The target was Fc receptor-like protein 5 from Percomorphaceae.

Target sequence: MDQTSLLWLFVSSLLFCTTNQASLTVSPSRSQMFKGEFVSLSCEEDDSSAGWKLRRNTTRDTRKECEDGWGIPAGSSCNISYMLPWDSGVYWCESREGATSNRINITVTGKIRLWS

Starting minibinder sequence: QNVLSKESVKELSRLLSQVAKELDSKDRKKYLKYVERIYAVLDDPDQSAKQKIAAIINLLKEAKKLIKNKKARKKIQQIIKKLENN

All structures here were computed, and every effect on binding is a prediction drawn from those models rather than a measurement.

Trial 1 made the substitution Y34R, which probably left the binder holding the target more tightly. In the starting design, Tyr34 on the binder's second helix rested against the target's Ile72. Arginine kept that contact and added a hydrogen bond to the backbone of the target's Gly71. Its long side chain can lie along a hydrophobic neighbor while the tip donates a hydrogen bond, and that combination may explain the gain. The Y34R design became the parent, meaning the best design so far, on which the next trial was built.

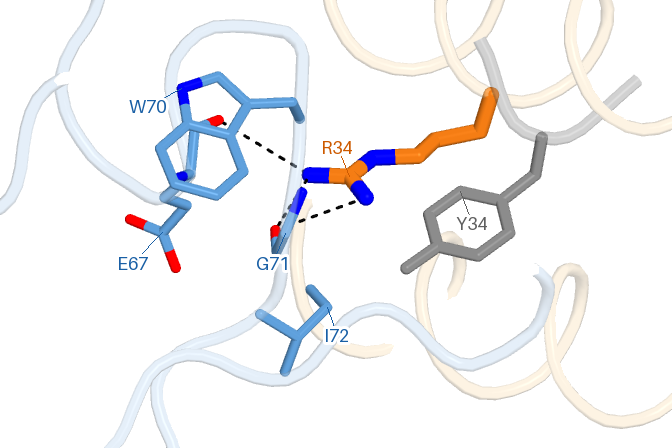
Y34R beside the target's Glu67, Trp70, Gly71 and Ile72, with the old side chain in gray, the new one in orange and the target's residues in blue. Dashes in these pictures mark polar contacts in a single prediction; only those that persist from model to model count as bonds in the text.

Trial 2 tested A40V, and its predicted affinity was compromised. The binder's Ala40, also on the second helix, sat against the target's Leu84 and Trp86, and valine touched the same residues. A larger hydrophobic group helps only where there is room for it. The likely reading is that alanine already filled the space, although valine's branching close to the backbone also makes it less comfortable in a helix. Ala40 stayed.

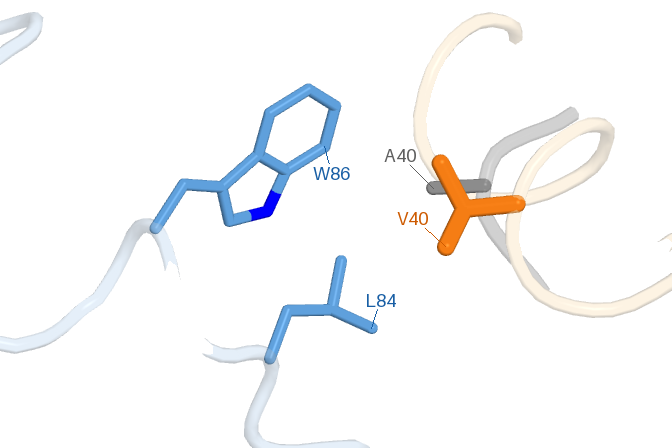
A40V with the target's Leu84 and Trp86.

Trial 3 introduced E36D, with essentially no change from the parent in modeled binding. Glu36, on the binder's second helix, formed a salt bridge with the target's Arg60 and leaned on Trp86. Aspartate, shorter by one carbon, lost the bridge and only grazed Trp86. Meanwhile the binder's Arg37 came to rest on Trp86, and its Lys33 moved near the like charge of the target's Lys64. Either these shifts balanced out or the bridge was worth little, as is common for ion pairs exposed to water. The parent kept Glu36.

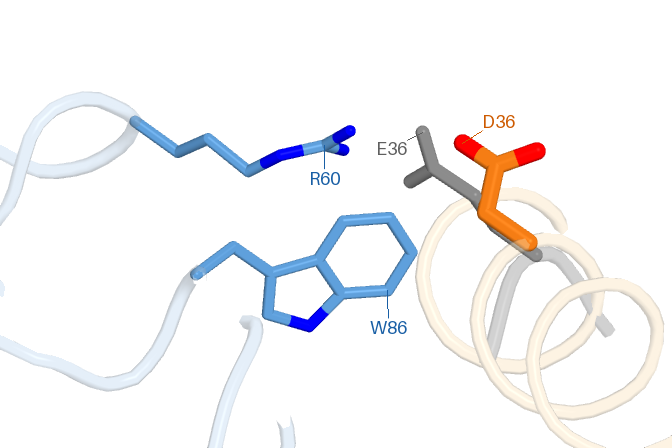
E36D with the target's Arg60 and Trp86.

In trial 4, E62Q made predicted binding weaker. Glu62, on the binder's third helix, lay against the target's Ile72 and hydrogen-bonded to Ser81. Glutamine, similar in size but neutral, stayed on Ile72 and bonded instead to the backbone of the target's Gly71. The binder's Leu66 also lost its contact with Ile72. The new hydrogen bond apparently did not repay those losses, and a carboxylate may simply be the better partner for a serine hydroxyl. The substitution was dropped.

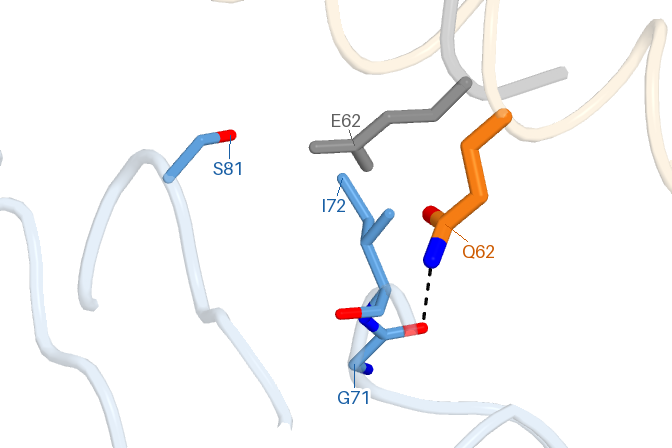
E62Q among the target's Gly71, Ile72 and Ser81.

Trial 5 changed the same position to give the E62D form, which was predicted to grip the target more tightly. Aspartate preserved both the contact with the target's Ile72 and the hydrogen bond to Ser81, so the contacts alone did not explain the improvement. One possibility is that a shorter side chain, having fewer rotatable bonds, gives up less freedom when it holds its carboxylate in place. E62D joined Y34R in the parent.

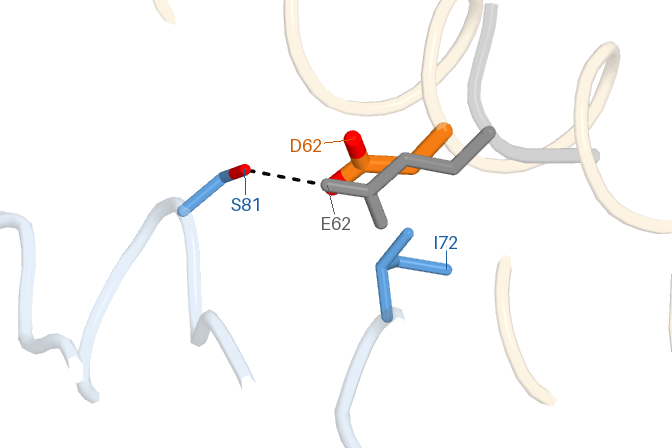
E62D with the target's Ile72 and Ser81.

Trial 6 tried L59D, which probably left the binder far less tightly bound. Leu59, on the binder's third helix, only brushed the target's Tyr82, and aspartate made similarly faint contact with Ile72. Elsewhere, the binder's Lys33 gained a salt bridge to the target's Asp61, and its Asp46 met the target's Lys111, without rescuing the design. So little direct contact hardly accounted for so large a loss. Leucine may have supported the binder's own helical packing, or a charge may have been costly so near hydrophobic target residues. Leu59 was retained.

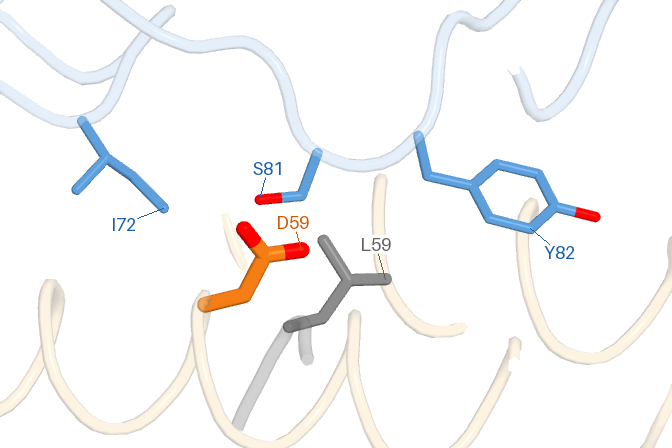
L59D near the target's Ile72, Ser81 and Tyr82.

For A40E, in trial 7, computed affinity was severely compromised. Where the binder's alanine had nestled against the target's Leu84 and Trp86, glutamate kept Trp86, left Leu84 and reached over to form a salt bridge with Arg60. The neighboring binder residue, Val41, came away from the target's Tyr82. A new ion pair thus seemed a poor exchange for close hydrophobic packing. Taken with A40V, this suggested that position 40 needed a small nonpolar side chain, and alanine again remained.

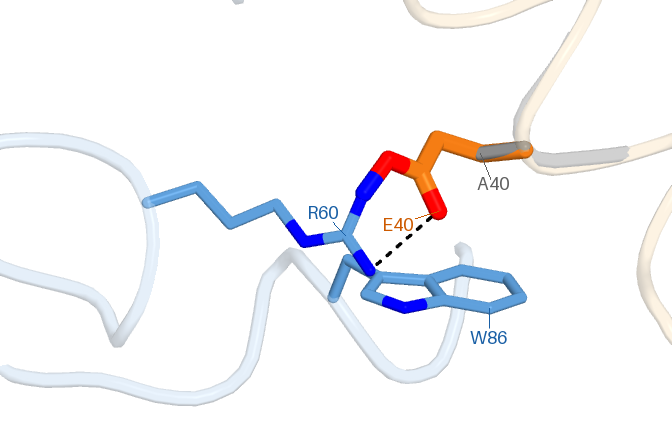
A40E with the target's Arg60 and Trp86, the old binder laid onto the new pose.

Trial 8 brought in K33P, a predicted improvement on the parent. Lys33, on the binder's second helix, lay against the target's Gly69, and proline did the same, leaving no obvious explanation in the contacts. Proline often disrupts helices because it lacks a backbone amide hydrogen. Here its compact ring may have fitted well against a glycine, or its rigidity may have steadied the local backbone. Removing a positive charge from the vicinity of the target's Lys64 could also have helped. K33P was carried forward.

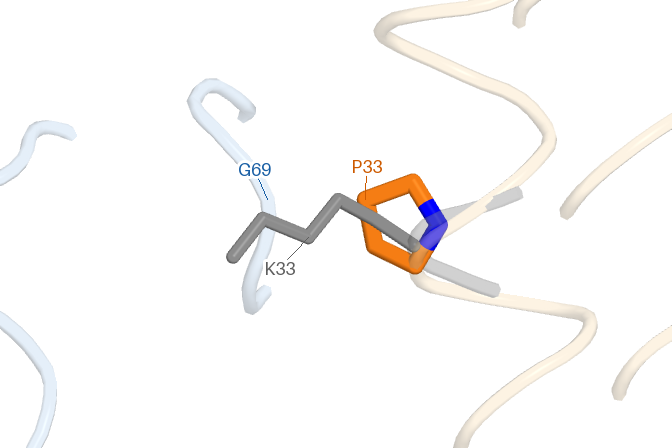
K33P beside the target's Gly69.

In trial 9, R14Q made no appreciable difference to predicted binding. Position 14 lay on the binder's first helix, and neither arginine nor glutamine had any lasting contact with the target. Both are polar and well suited to helices, so an exchange between them away from the interface plausibly disturbed little. The parent kept Arg14.

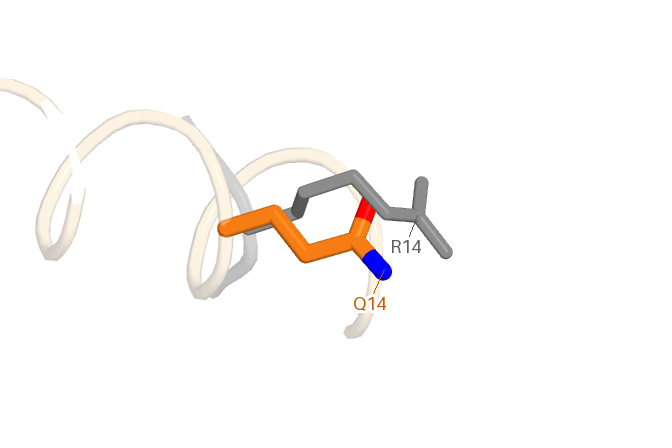
R14Q, with no target residue close enough to be drawn.

Trial 10 produced the Q47L/A55I form, which was expected to grip the target much less tightly. Gln47, in a binder loop, had skimmed the target's Lys35 and Tyr82, while leucine there skimmed Tyr82 and Ile112. On the binder's third helix, Ala55 and its replacement isoleucine both pressed on Tyr82. The clearest change was at the binder's Asp44, which lost its packing against Lys35 and its hydrogen bond to Tyr82. Extra bulk at position 55 or an altered loop could have displaced it, but neither substitution was tested alone, so the loss could not be assigned. Both were discarded.

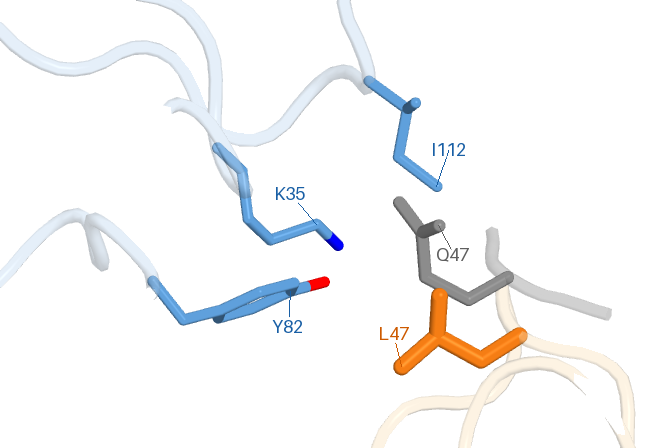
Q47L with the target's Lys35, Tyr82 and Ile112.

Trial 11 combined S13R/R34E, and the pair probably left the binder far more tightly bound. Position 13, on the binder's first helix, made no sustained target contact as either serine or arginine. In the parent, Arg34 lay against the target's Gly69 and hydrogen-bonded to the Gly71 backbone. Glutamate gave up those contacts and settled on Ile72. Elsewhere, the binder's Lys30 now lay along the target's Glu67 and formed a salt bridge with it, and the binder's Leu59 moved firmly onto Tyr82.

Glu34 sat about one helical turn from Lys30, so replacing a positive neighbor with a negative one may have helped position that lysine. Arg13 might have contributed indirectly through the fold, and the credit could not be divided. The trial did suggest that the hydrogen bond to Gly71, though perhaps useful earlier, was dispensable. Both substitutions entered the parent.

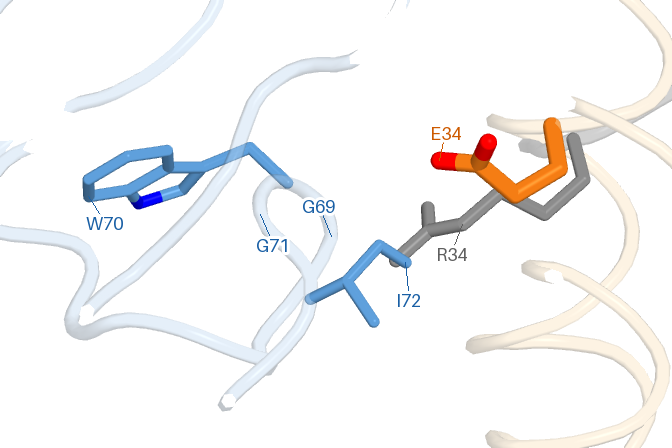
R34E beside the target's Gly69, Trp70, Gly71 and Ile72.

Trial 12 tested V41E, and predicted affinity was badly compromised. Val41, on the binder's second helix, sat against the ring of the target's Tyr82, and glutamate still touched that residue. The difference presumably lay in the chemistry of the contact. Valine can be shielded from water at little cost, whereas a carboxylate pays heavily unless it finds a polar partner, and Glu41 gained no salt bridge or hydrogen bond with the target. Val41 stayed.

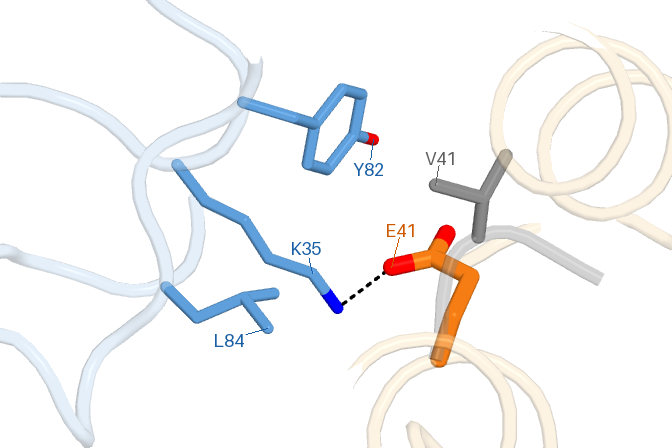
V41E among the target's Lys35, Tyr82 and Leu84.

Trial 13 made D62T, a large regression from the parent in modeled binding. The binder's Asp62 had rested on the target's Ile72 and hydrogen-bonded to Ser81, but threonine made only glancing contact with either. The binder's Lys30 also lost its packing and salt bridge with the target's Glu67. Threonine is neutral and branched, with its polar group close to the backbone. It apparently could not stand in for the carboxylate, and this side of the interface loosened. Asp62 was kept.

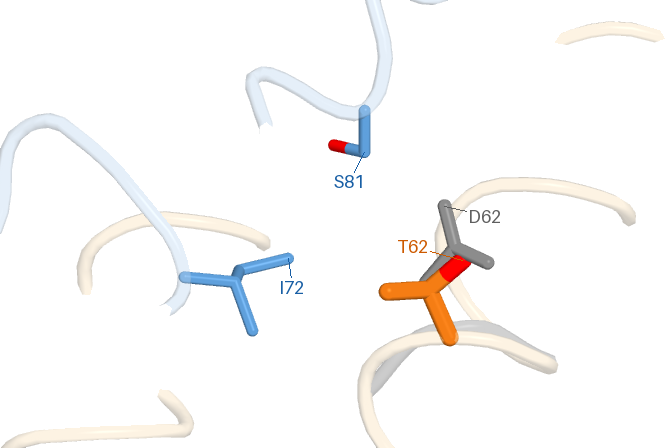
D62T with the target's Ile72 and Ser81, the old binder laid onto the new pose.

Trial 14 repeated E36D on the current parent, and it made predicted binding about the same. The binder's Glu36 had bridged to the target's Arg60 and leaned on Trp86, while aspartate scarcely reached either. This time no new contacts appeared elsewhere, which strengthened the inference that the longer side chain contributed little net benefit. The parent was unchanged.

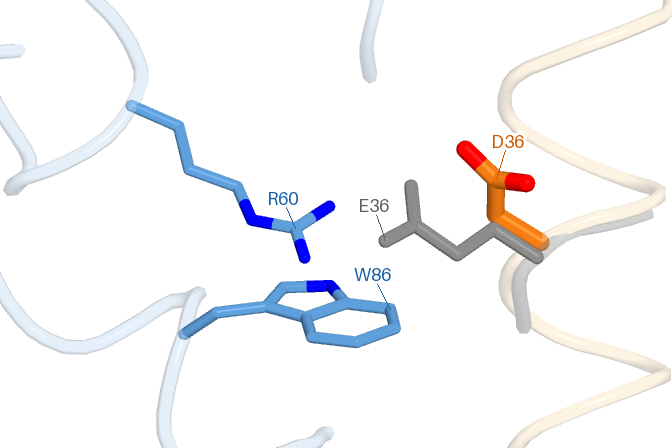
E36D alongside the target's Arg60 and Trp86.

Trial 15 restored the starting residue at binder position 62, and this D62E form was predicted to grip the target less tightly. Glutamate maintained contact with the target's Ile72 but lacked aspartate's hydrogen bond to Ser81. Since glutamate had made that bond in an earlier parent, it could evidently reach the serine, though perhaps less reliably. Aspartate had now been preferred to glutamate in both directions of the exchange, suggesting that length mattered as well as charge. Asp62 remained.

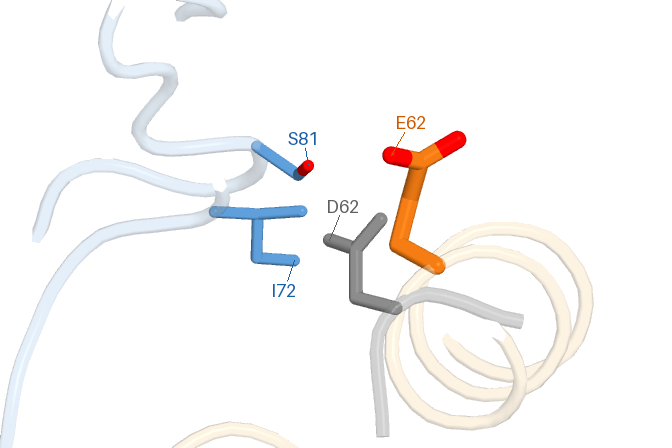
D62E with the target's Ile72 and Ser81.

Trial 16 introduced V41F, which probably left the binder holding the target far more weakly. The binder's Val41 had fitted against the target's Tyr82, but with phenylalanine no reliable bound arrangement emerged, so its contacts could not be interpreted. The ring may have been too large for the space. Together with V41E, this suggested that the site needed a side chain both nonpolar and compact. The substitution was rejected.

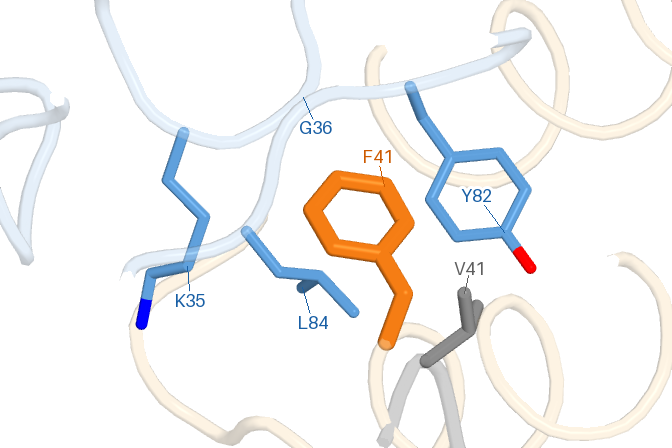
V41F near the target's Lys35, Gly36, Tyr82 and Leu84.

The best design overall came from trial 11 and differed from the start by S13R/K33P/Y34E/E62D. Its predicted binding was far better than that of the starting design, and its interface was modeled with confidence.

Final binder sequence: QNVLSKESVKELRRLLSQVAKELDSKDRKKYLPEVERIYAVLDDPDQSAKQKIAAIINLLKDAKKLIKNKKARKKIQQIIKKLENN

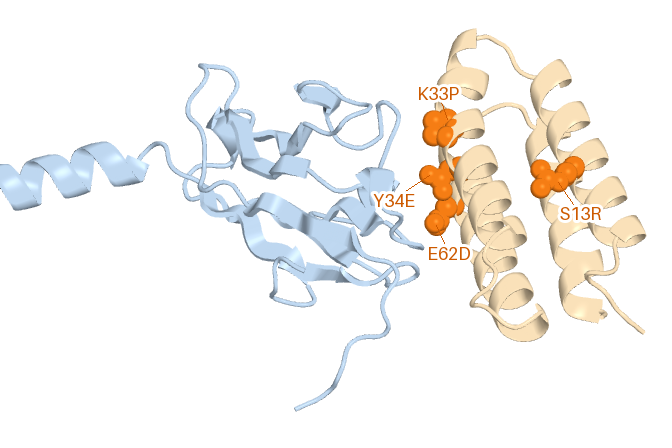
The whole final complex, with the target in pale blue, the binder in pale orange and the side chains that differ from the start as orange spheres.

The predictions favored a binder whose second and third helices fitted closely over the target's Tyr82, Leu84 and Trp86. This called for compact nonpolar side chains, with binder Ala40 against Leu84 and Trp86 and Val41 against Tyr82. Binder Ala55 and Leu59 also covered Tyr82. Around this patch, binder Asp44 paired with the target's Lys35 and hydrogen-bonded to Tyr82. Binder Arg37 lay on Tyr82 and Leu84, bonded to the Tyr82 backbone and paired with Asp87, despite the nearby positive charge of the target's Arg56. Neither Asp44 nor Arg37 was varied, so their value was inferred from contacts alone.

Around the target's Ile72, the models preferred a short acid at binder position 62, placed to hydrogen-bond with Ser81, and proline at position 33 against Gly69. Binder Leu66 and Glu34 added packing on Ile72, and Lys30 paired with the target's Glu67, although Glu34 was supported only in combination with Arg13. Binder position 36 tolerated either acid, and position 14 either arginine or glutamine.

The predictions disfavored added bulk at binder positions 40 and 41, acids at 40, 41 or 59, the Q47L/A55I pair, and glutamate, glutamine or threonine in place of Asp62. Overall, they favored preserving the snug hydrophobic fit over gaining a salt bridge at its expense.